The target is an Inovirus Gp2 family protein from Shewanella, possibly a single domain of it: MHITHADFFHYAGQDWKINNKSSGCYLNILNSLFKLIISYQQQHYRLLAIRYDLHQASSVDSNKRMTVFFRRLNKQLNAKYQGIDMRYAWVREQATANAPHYHILLLLNGQTVRHPHNISMICTKIWQEMSGSIFFPENLYYLVSRSDVRRLAQLIYRVSYFAKGKDKENRPEQTKNFSCSRCELKN

The starting design is a 68-residue minibinder: MTDDDREVLRLARRALRSDDPEVRAAARDFLARFGEDISSGNPDSDEDARLLTAFLAALQRNYPELLE

The two are predicted to dock like this:
Amino acid sequence: MHITHADFFHYAGQDWKINNKSSGCYLNILNSLFKLIISYQQQHYRLLAIRYDLHQASSVDSNKRMTVFFRRLNKQLNAKYQGIDMRYAWVREQATANAPHYHILLLLNGQTVRHPHNISMICTKIWQEMSGSIFFPENLYYLVSRSDVRRLAQLIYRVSYFAKGKDKENRPEQTKNFSCSRCELKN
Amino acid sequence: MTDDDREVLRLARRALRSDDPEVRAAARDFLARFGEDISSGNPDSDEDARLLTAFLAALQRNYPELLE
């Protein structure tokens, strides 16, 4: 597994500043996150990106709850909004004595939904029904138009923290520490 | 105003009647800032971000009550 300690990551002909704390960043996660964000901007003029932290009881080791969460979320969002085109990424982290928790990123069509409020309510309902606790971090959301390079750079810097090396390897064998929507499925 | 905007404002107004004084305060502050135009938010504003975060945290604490 390859980690970079560089302050910049080269993607699509450009260098992007990344949040490379002392543990460095996994290159595979960075590549996936950049592909996810950049491909979304190619398909939609405005991107609404939202960050949530999902916590759960200490007895749950598998990532199956993430599959269920995003399946339920996607179903409810498509029922409520036309053209929302939800995509996501998550990372799993676990300090030694704690239950695993998830940092998630949602990408939504910012022409359909401009604020995180109803999305946050839906996420809260789904995750609490699954016996989880949701937390709202600072800089909860970004609304990024295609030409807004400064805002895009801010989003990328924020999201690159998902790729940090710390706490990702405390996991059962065959359990992923990262997943995201498959960008190549549609375009 | 979108259907999402109306739903946000409806929940904020309902939160004004919460039994929890912290929830009432968060809803009051949110409505004072966004009640006339919810889309006027600026993600770069630290105060706007704080108001949104406080309101969302308040909704989480009172989720079953606010859905009645």
């Amino acid at each position: 597994m390859h980690i970079t300690h560089a302050d910049f990551f080269h993607y699509a002909g450009q260098d992007w500043k990344i949040n490379n704390k002392s543990s460095g960043c996994y290159l595979n996660i960075l590549n996936s996150l950049f592909k996810l964000i950049i491909s979304y901007q190619q398909q939609h003029y405005r991107l609404l990106a939202i960050r949530y932290d999902l916590h759960q009881a200490s007895s749950v080791d598998s990532n199956k709850r993430m599959t269920v969460f995003f399946r339920r979320l996607n179903k409810q969002l498509n029922a409520k909004y036309q053209g929302i085109d939800m995509r996501y990424a998550w990372v799993r982290e676990q300090a030694t004595a704690n239950a695993p928790h998830y940092h998630i990123l949602l990408l939504l069509n910012g022409q359909t939904v401009r604020h995180p409020h109803n999305i946050s309510m839906i996420c809260t309902k789904i995750w609490q029904e699954m016996s989880g606790s949701i937390f709202f971090p600072e800089n909860l959301y970004y609304l990024v138009s295609r030409s807004d390079v400064r805002r895009l750079a801010q989003l990328i810097y924020r999201v690159s923290y998902f790729a940090k090396g710390k706490d990702k390897e405390n996991r059962p064998e065959q359990t992923k520490n990262f997943s995201c929507s498959r960008c190549e499925l549609k375009n | 105003m979108t259907d999402d905007d109306r739903e946000v404002l409806r929940l904020a107004r309902r939160a004004l009647r919460s039994d929890d004084p912290e929830v009432r305060a968060a809803a009051r502050d949110f409505l004072a800032r966004f009640g006339e135009d919810i889309s006027s938010g600026n993600p770069d504003s630290d105060e706007d971000a704080r108001l949104l975060t406080a309101f969302l945290a308040a909704l989480q604490r009172n989720y079953p009550e606010l859905l009645e």

The site combines a target helix bearing H117, N118, S120, M121 and T124 with a stretch of strand and loop from I134 to Y141, flanked by Y81 and R151. At the start, binder helix 1 meets Y81 and the target helix, while binder helix 3 lies across that helix and the I134 to Y141 stretch. Below, residues numbered up to 68 are the binder's, and higher numbers are the target's.

All structures and effects described here are computed predictions rather than measurements. Each mutant is made from, and compared with, the best design so far, called the baseline.

## Mutant 1: Y63D

For binding to the target, Y63D is predicted to be of little consequence. Y63, in the loop after helix 3, rests against target T124 and K125, whereas aspartate finds no lasting partner. The binder shifts, losing some contacts while its D44 gains hydrogen bonds to target S145 and R151, which may compensate. The change is not kept.

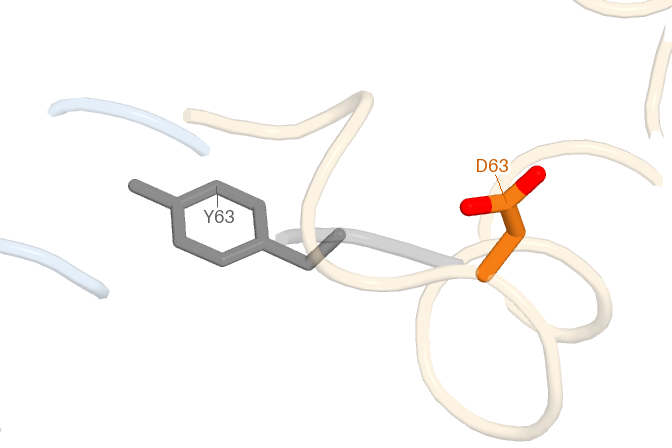
Y63D, with the old binder laid onto the new pose, the old side chain gray and the new one orange; target residues, blue in other close-ups, are too distant to be drawn. Throughout, dashed lines are the polar contacts of just the one model drawn; some don't hold up in repeat predictions, and the text doesn't count them.

## Mutant 2: L56R

Relative to the baseline, L56R weakens the predicted association. L56, on helix 3, nestles among target H117, S120, F136 and L140, and with arginine there the binder cannot be placed reliably. A long, charged side chain probably suits this largely nonpolar patch poorly. Leucine stays.

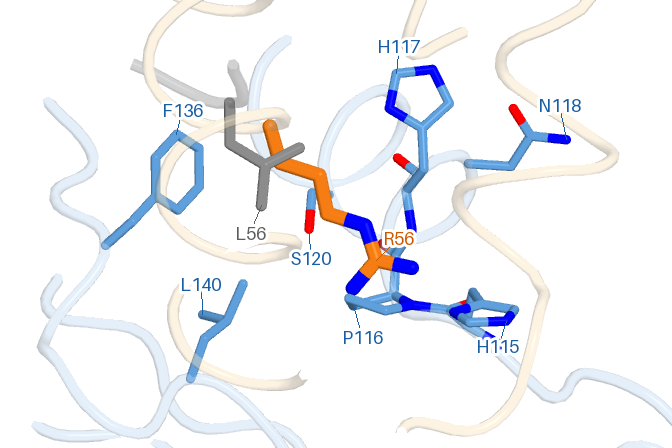
L56R laid onto the earlier pose, with target H117, S120, F136 and L140.

## Mutant 3: L56P

For the binder carrying L56P, association is computed to be less favorable than for the baseline. No dependable binding mode emerges. Proline probably both removes leucine's reach toward target F136 and L140 and distorts helix 3, since it lacks a backbone amide hydrogen. The change is dropped.

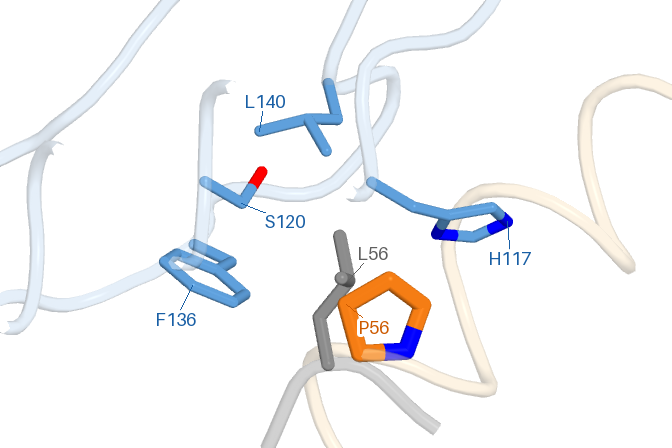
L56P beside target H117, S120, F136 and L140.

## Mutant 4: A57R

With A57R, the target is expected to be held more tightly. Alanine on helix 3 only grazes target F136, but arginine lies along F136, P137 and E138 and hydrogen-bonds to the F136 backbone. Its length and polar tip seem well matched to this loop. The binder also shifts: D46 replaces D44 in a salt bridge with target R151, and A49 meets target Y141. This mutant becomes the baseline.

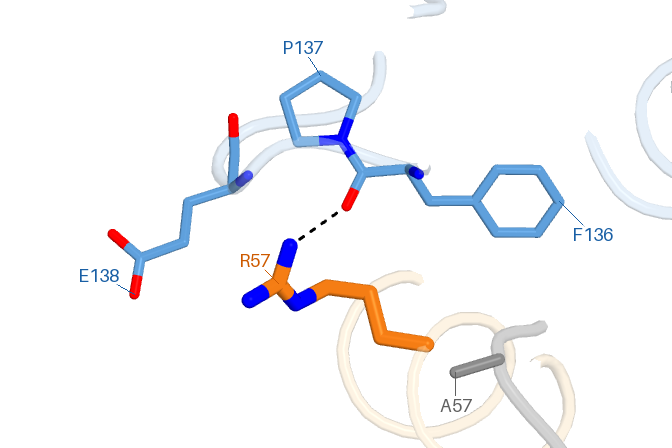
A57R beside target F136, P137 and E138.

## Mutant 5: Q60L

Q60L is predicted to make a looser binder than the baseline. Leucine preserves this helix 3 position's contact with target F136 but cannot reproduce glutamine's hydrogen bond to the I134 backbone, a plausible cause of the decline. Binder R57 also loses touch with target P137 and E138. Glutamine is retained.

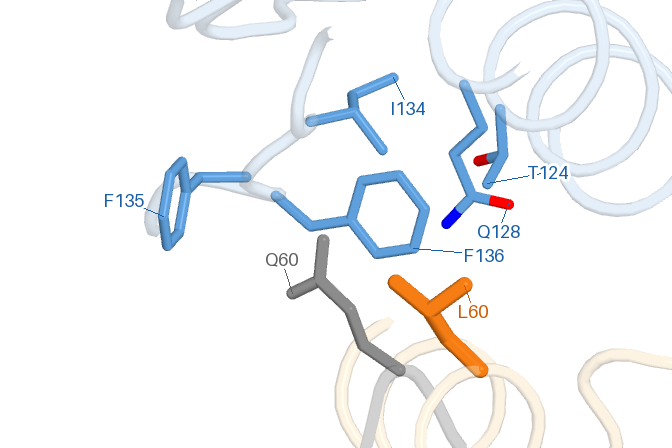
Q60L with target T124, Q128, I134, F135 and F136.

## Mutant 6: I38V+D44A+Q60L

I38V+D44A+Q60L is harmful to modelled binding. V38, on helix 2, merely brushes target R114. Loop position 44 loses its backbone hydrogen bond to target R151, and L60 again forfeits the bond to I134. Q60L is unfavorable alone and may account for the result, but the other changes are not isolated. None is kept.

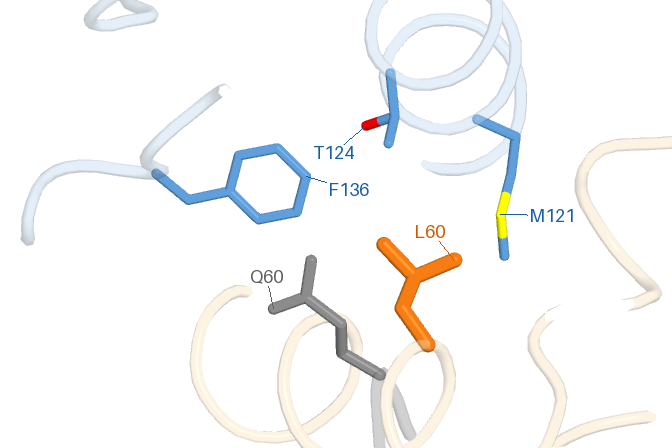
Q60L, with the old binder laid onto the new pose, near target M121, T124 and F136.

## Mutant 7: D46Q+R57M+L66R

Compared with the baseline, D46Q+R57M+L66R weakens the computed association. The binder's placement becomes uncertain. The changes remove the charge that pairs D46 with target R151 and the arginine that bonds to the F136 backbone, while L66 has only a marginal contact with M121 to lose. Blame cannot be apportioned, and the baseline stands.

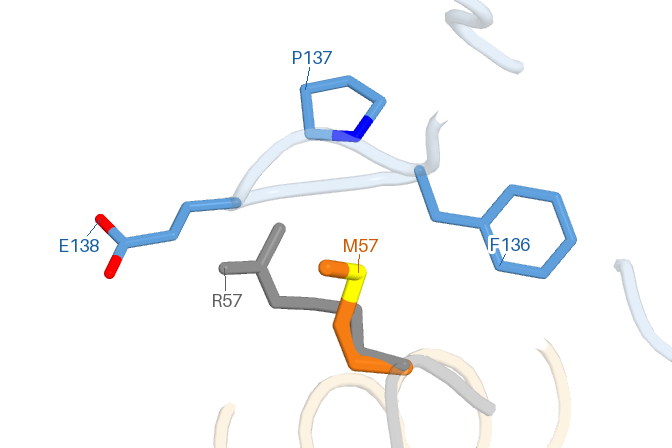
R57M laid onto the earlier pose, with target F136, P137 and E138.

## Mutant 8: Q60F

For the binder carrying Q60F, predicted association is disfavored relative to the baseline. The ring contacts target S120, M121 and F136, but the hydrogen bond to I134 disappears, as does the contact of binder R57 with P137. Together with Q60L, this suggests that nonpolar packing cannot replace glutamine's bond to the target backbone. Q60 stays.

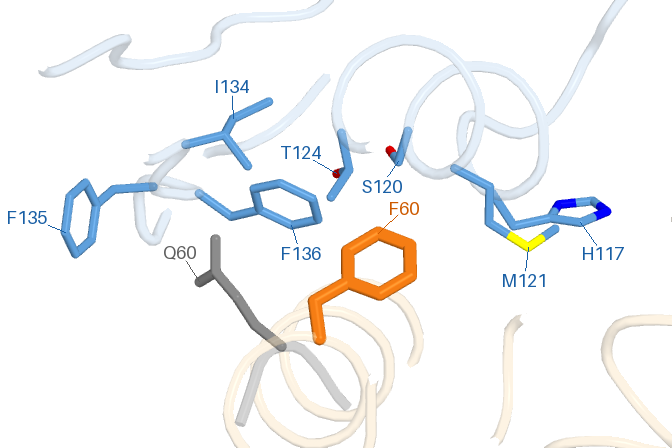
Q60F among target residues including S120, M121, I134 and F136.

## Mutant 9: D48N

With D48N, the target is expected to be held far more tightly. Aspartate and asparagine at this helix 3 position both just skim target Y141, so the contacts do not explain the gain. Removing a negative charge may help indirectly, perhaps within the binder itself. D48N joins A57R in the baseline.

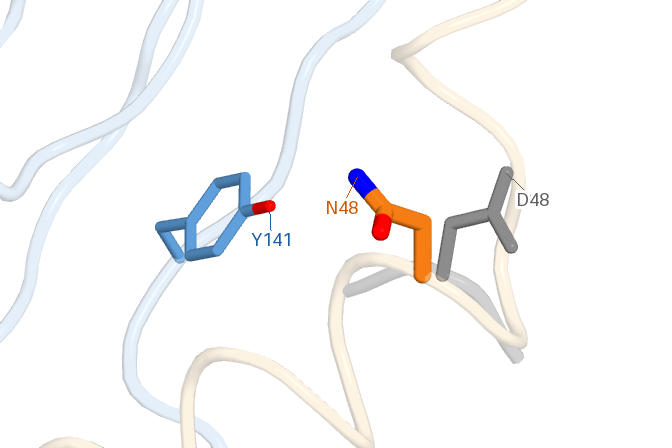
D48N beside target Y141.

## Mutant 10: D4T

For binding to the target, D4T is predicted to be very harmful. D4, on helix 1, both hydrogen-bonds to and lies against target Y81 and N118. Threonine keeps only the bond to Y81 and the packing against N118, and binder Q60 loses its F135 contact and its bond to the F136 backbone. A neutral, branched side chain appears to be a poor substitute for the carboxylate. D4 is retained.

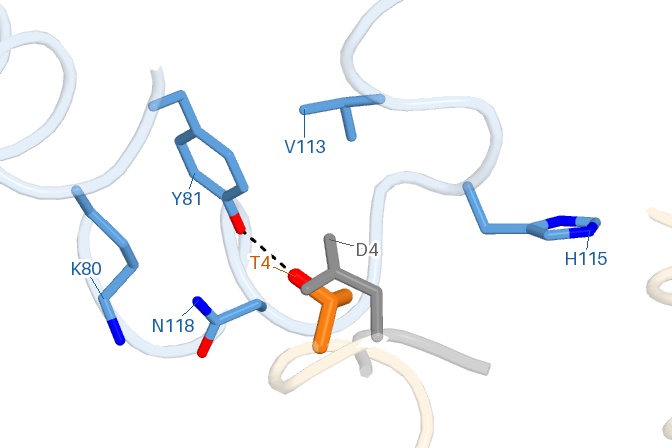
D4T with target K80, Y81, V113, H115 and N118.

## Mutant 11: E68D

E68D leaves the modelled association essentially unaltered. The binder's C-terminal residue makes only glancing contact with target M121 and Q128, and aspartate adds an equally faint one with T124. Shortening a peripheral side chain while keeping its charge apparently matters little. The change is not adopted.

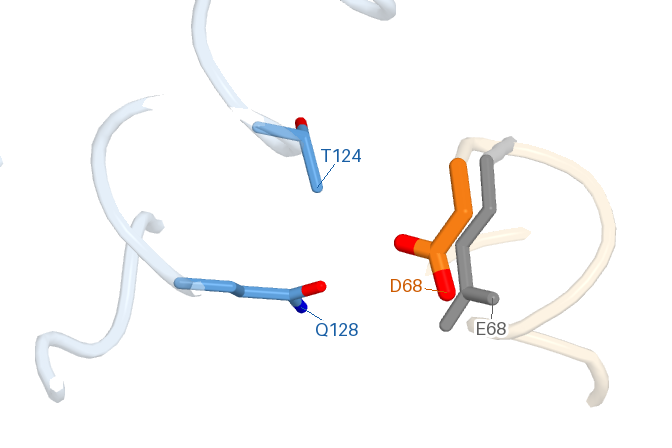
E68D near target T124 and Q128.

## Mutant 12: E7A+N48A+E68K

For the binder carrying E7A+N48A+E68K, computed association is favored over the baseline. On helix 1, A7 gives up glutamate's hydrogen bond to target N118, while nearby L11 gains contact with target H117. A48 and K68 remain at the fringe of the interface. Reduced negative charge or alanine's preference for helices could contribute, but no single change can be credited. All three enter the baseline.

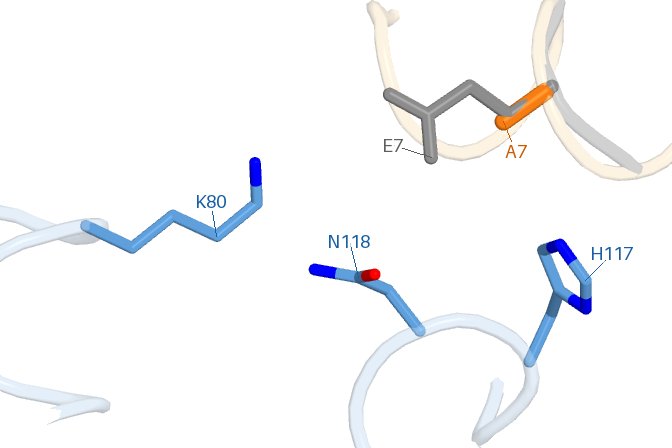
E7A with target K80, H117 and N118.

## Mutant 13: L66Y

L66Y is predicted to make the binder neither tighter nor looser. Leucine and tyrosine in this C-terminal loop position both scarcely reach target M121, so the ring seems to have little to engage. The baseline is unchanged.

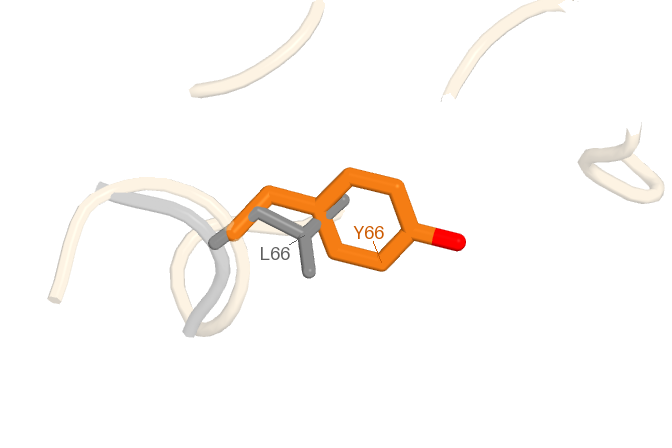
L66Y, with no target residue close enough to be drawn.

## Mutant 14: D4L

D4L is severely detrimental to modelled binding. In the baseline, D4 sits against target Y81 and hydrogen-bonds to it, whereas the mutant has no well-defined placement. Leucine's side chain cannot form that bond, which probably contributes to the loss. Aspartate stays.

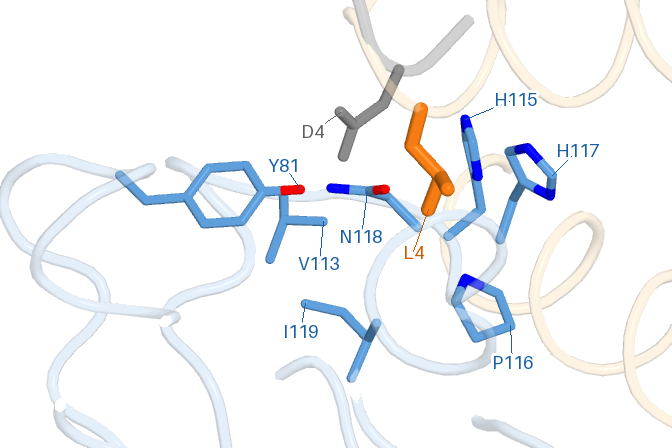
D4L laid onto the earlier pose, with target Y81, V113, H115, H117 and N118.

## Mutant 15: D4I

Relative to the baseline, D4I greatly weakens the predicted association. Isoleucine likewise offers target Y81 no side-chain hydrogen bond, and the complex is again uncertain. Since threonine keeps that bond and still fares badly, aspartate's charge or shape probably matters too. The change is discarded.

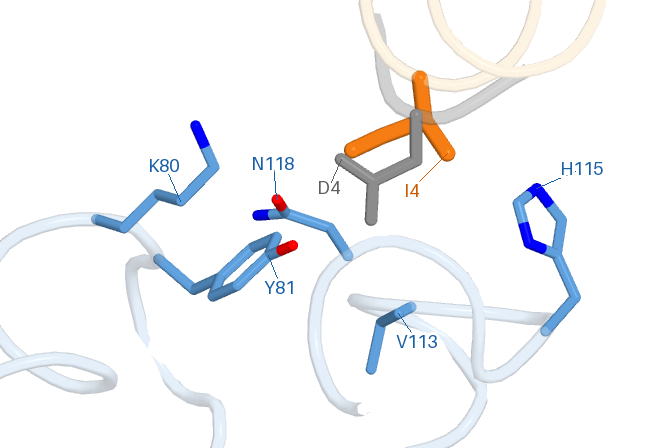
D4I laid onto the earlier pose, with target K80, Y81, V113, H115 and N118.

## Mutant 16: T2I+D46G+R57Y

For the binder carrying T2I+D46G+R57Y, association is computed to be strongly disfavored. No trustworthy arrangement is found. In the baseline, T2 has no persistent target contact, D46 forms salt bridges with target R150 and R151, and R57 engages F136 through E138. Losing either set of interactions could be costly, and glycine may loosen helix 3, but these effects cannot be separated. None of the changes is kept.

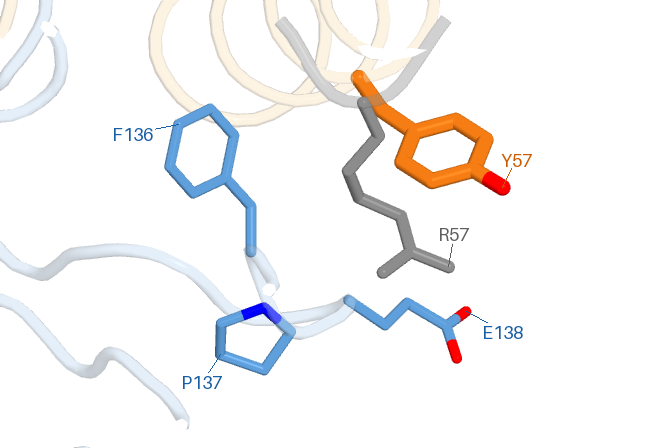
R57Y laid onto the earlier pose, with target F136, P137 and E138.

## Mutant 17: L56Q

With L56Q, the target is expected to be held far more weakly. Glutamine still contacts target F136 and even adds hydrogen bonds to H117 and S120, although binder D44 loses a salt bridge with target R114. The new bonds may not repay the cost of stripping water from a polar amide in this patch. Leucine is retained.

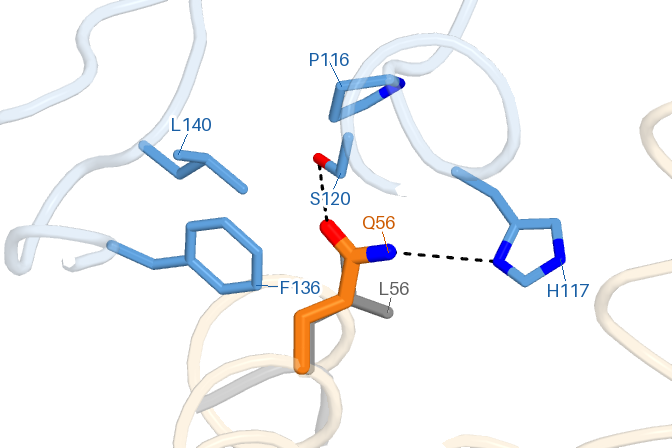
L56Q with target P116, H117, S120, F136 and L140.

## Mutant 18: V8H

V8H is predicted to make a much looser binder. V8, on helix 1, fits against target H115 and H117, and the mutant cannot be positioned with confidence. A larger, more polar ring may crowd those histidines. Valine stays.

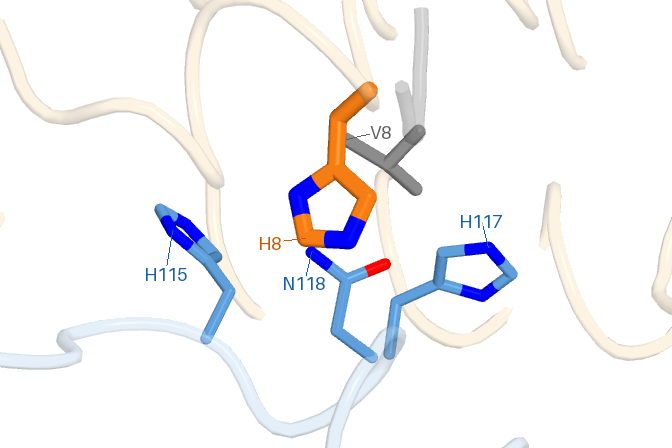
V8H beside target H115, H117 and N118.

## The resulting design

The best design is mutant 12, which carries E7A+D48A+A57R+E68K relative to the start and is predicted to bind far better: MTDDDRAVLRLARRALRSDDPEVRAAARDFLARFGEDISSGNPDSDEAARLLTAFLRALQRNYPELLK

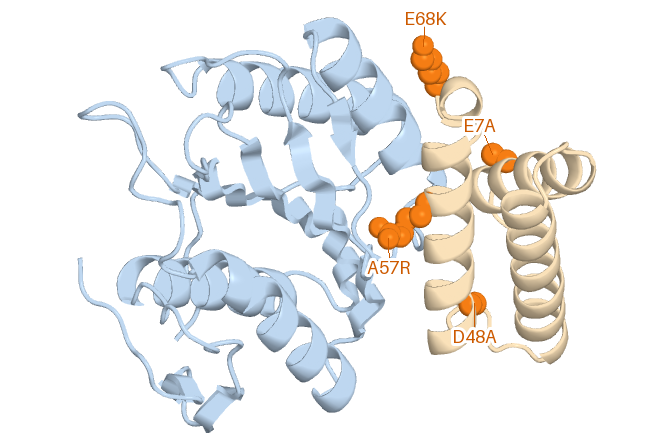
The whole final complex, with the target pale blue, the binder pale orange and the side chains that differ from the start as orange spheres.

The predictions favor a binder that engages this target through helices 1 and 3. On helix 1, they favor aspartate at position 4 against target Y81 and a compact nonpolar residue, valine, at position 8 against H115 and H117. On helix 3, they favor leucine at 56 against target F136, with arginine at 57 and glutamine at 60 hydrogen-bonding to the target backbone at F136 and I134. Binder D5, D44 and D46 pair with the target arginines R114, R150 and R151, though none of these aspartates is tested alone. At position 48, a neutral residue is preferred to aspartate, for reasons the contacts do not reveal.

The changes tried singly at positions 63, 66 and 68 make little predicted difference. The substitutions to avoid, by these predictions, are threonine or hydrophobic residues at 4, histidine at 8, polar or charged residues or proline at 56, and nonpolar residues at 60.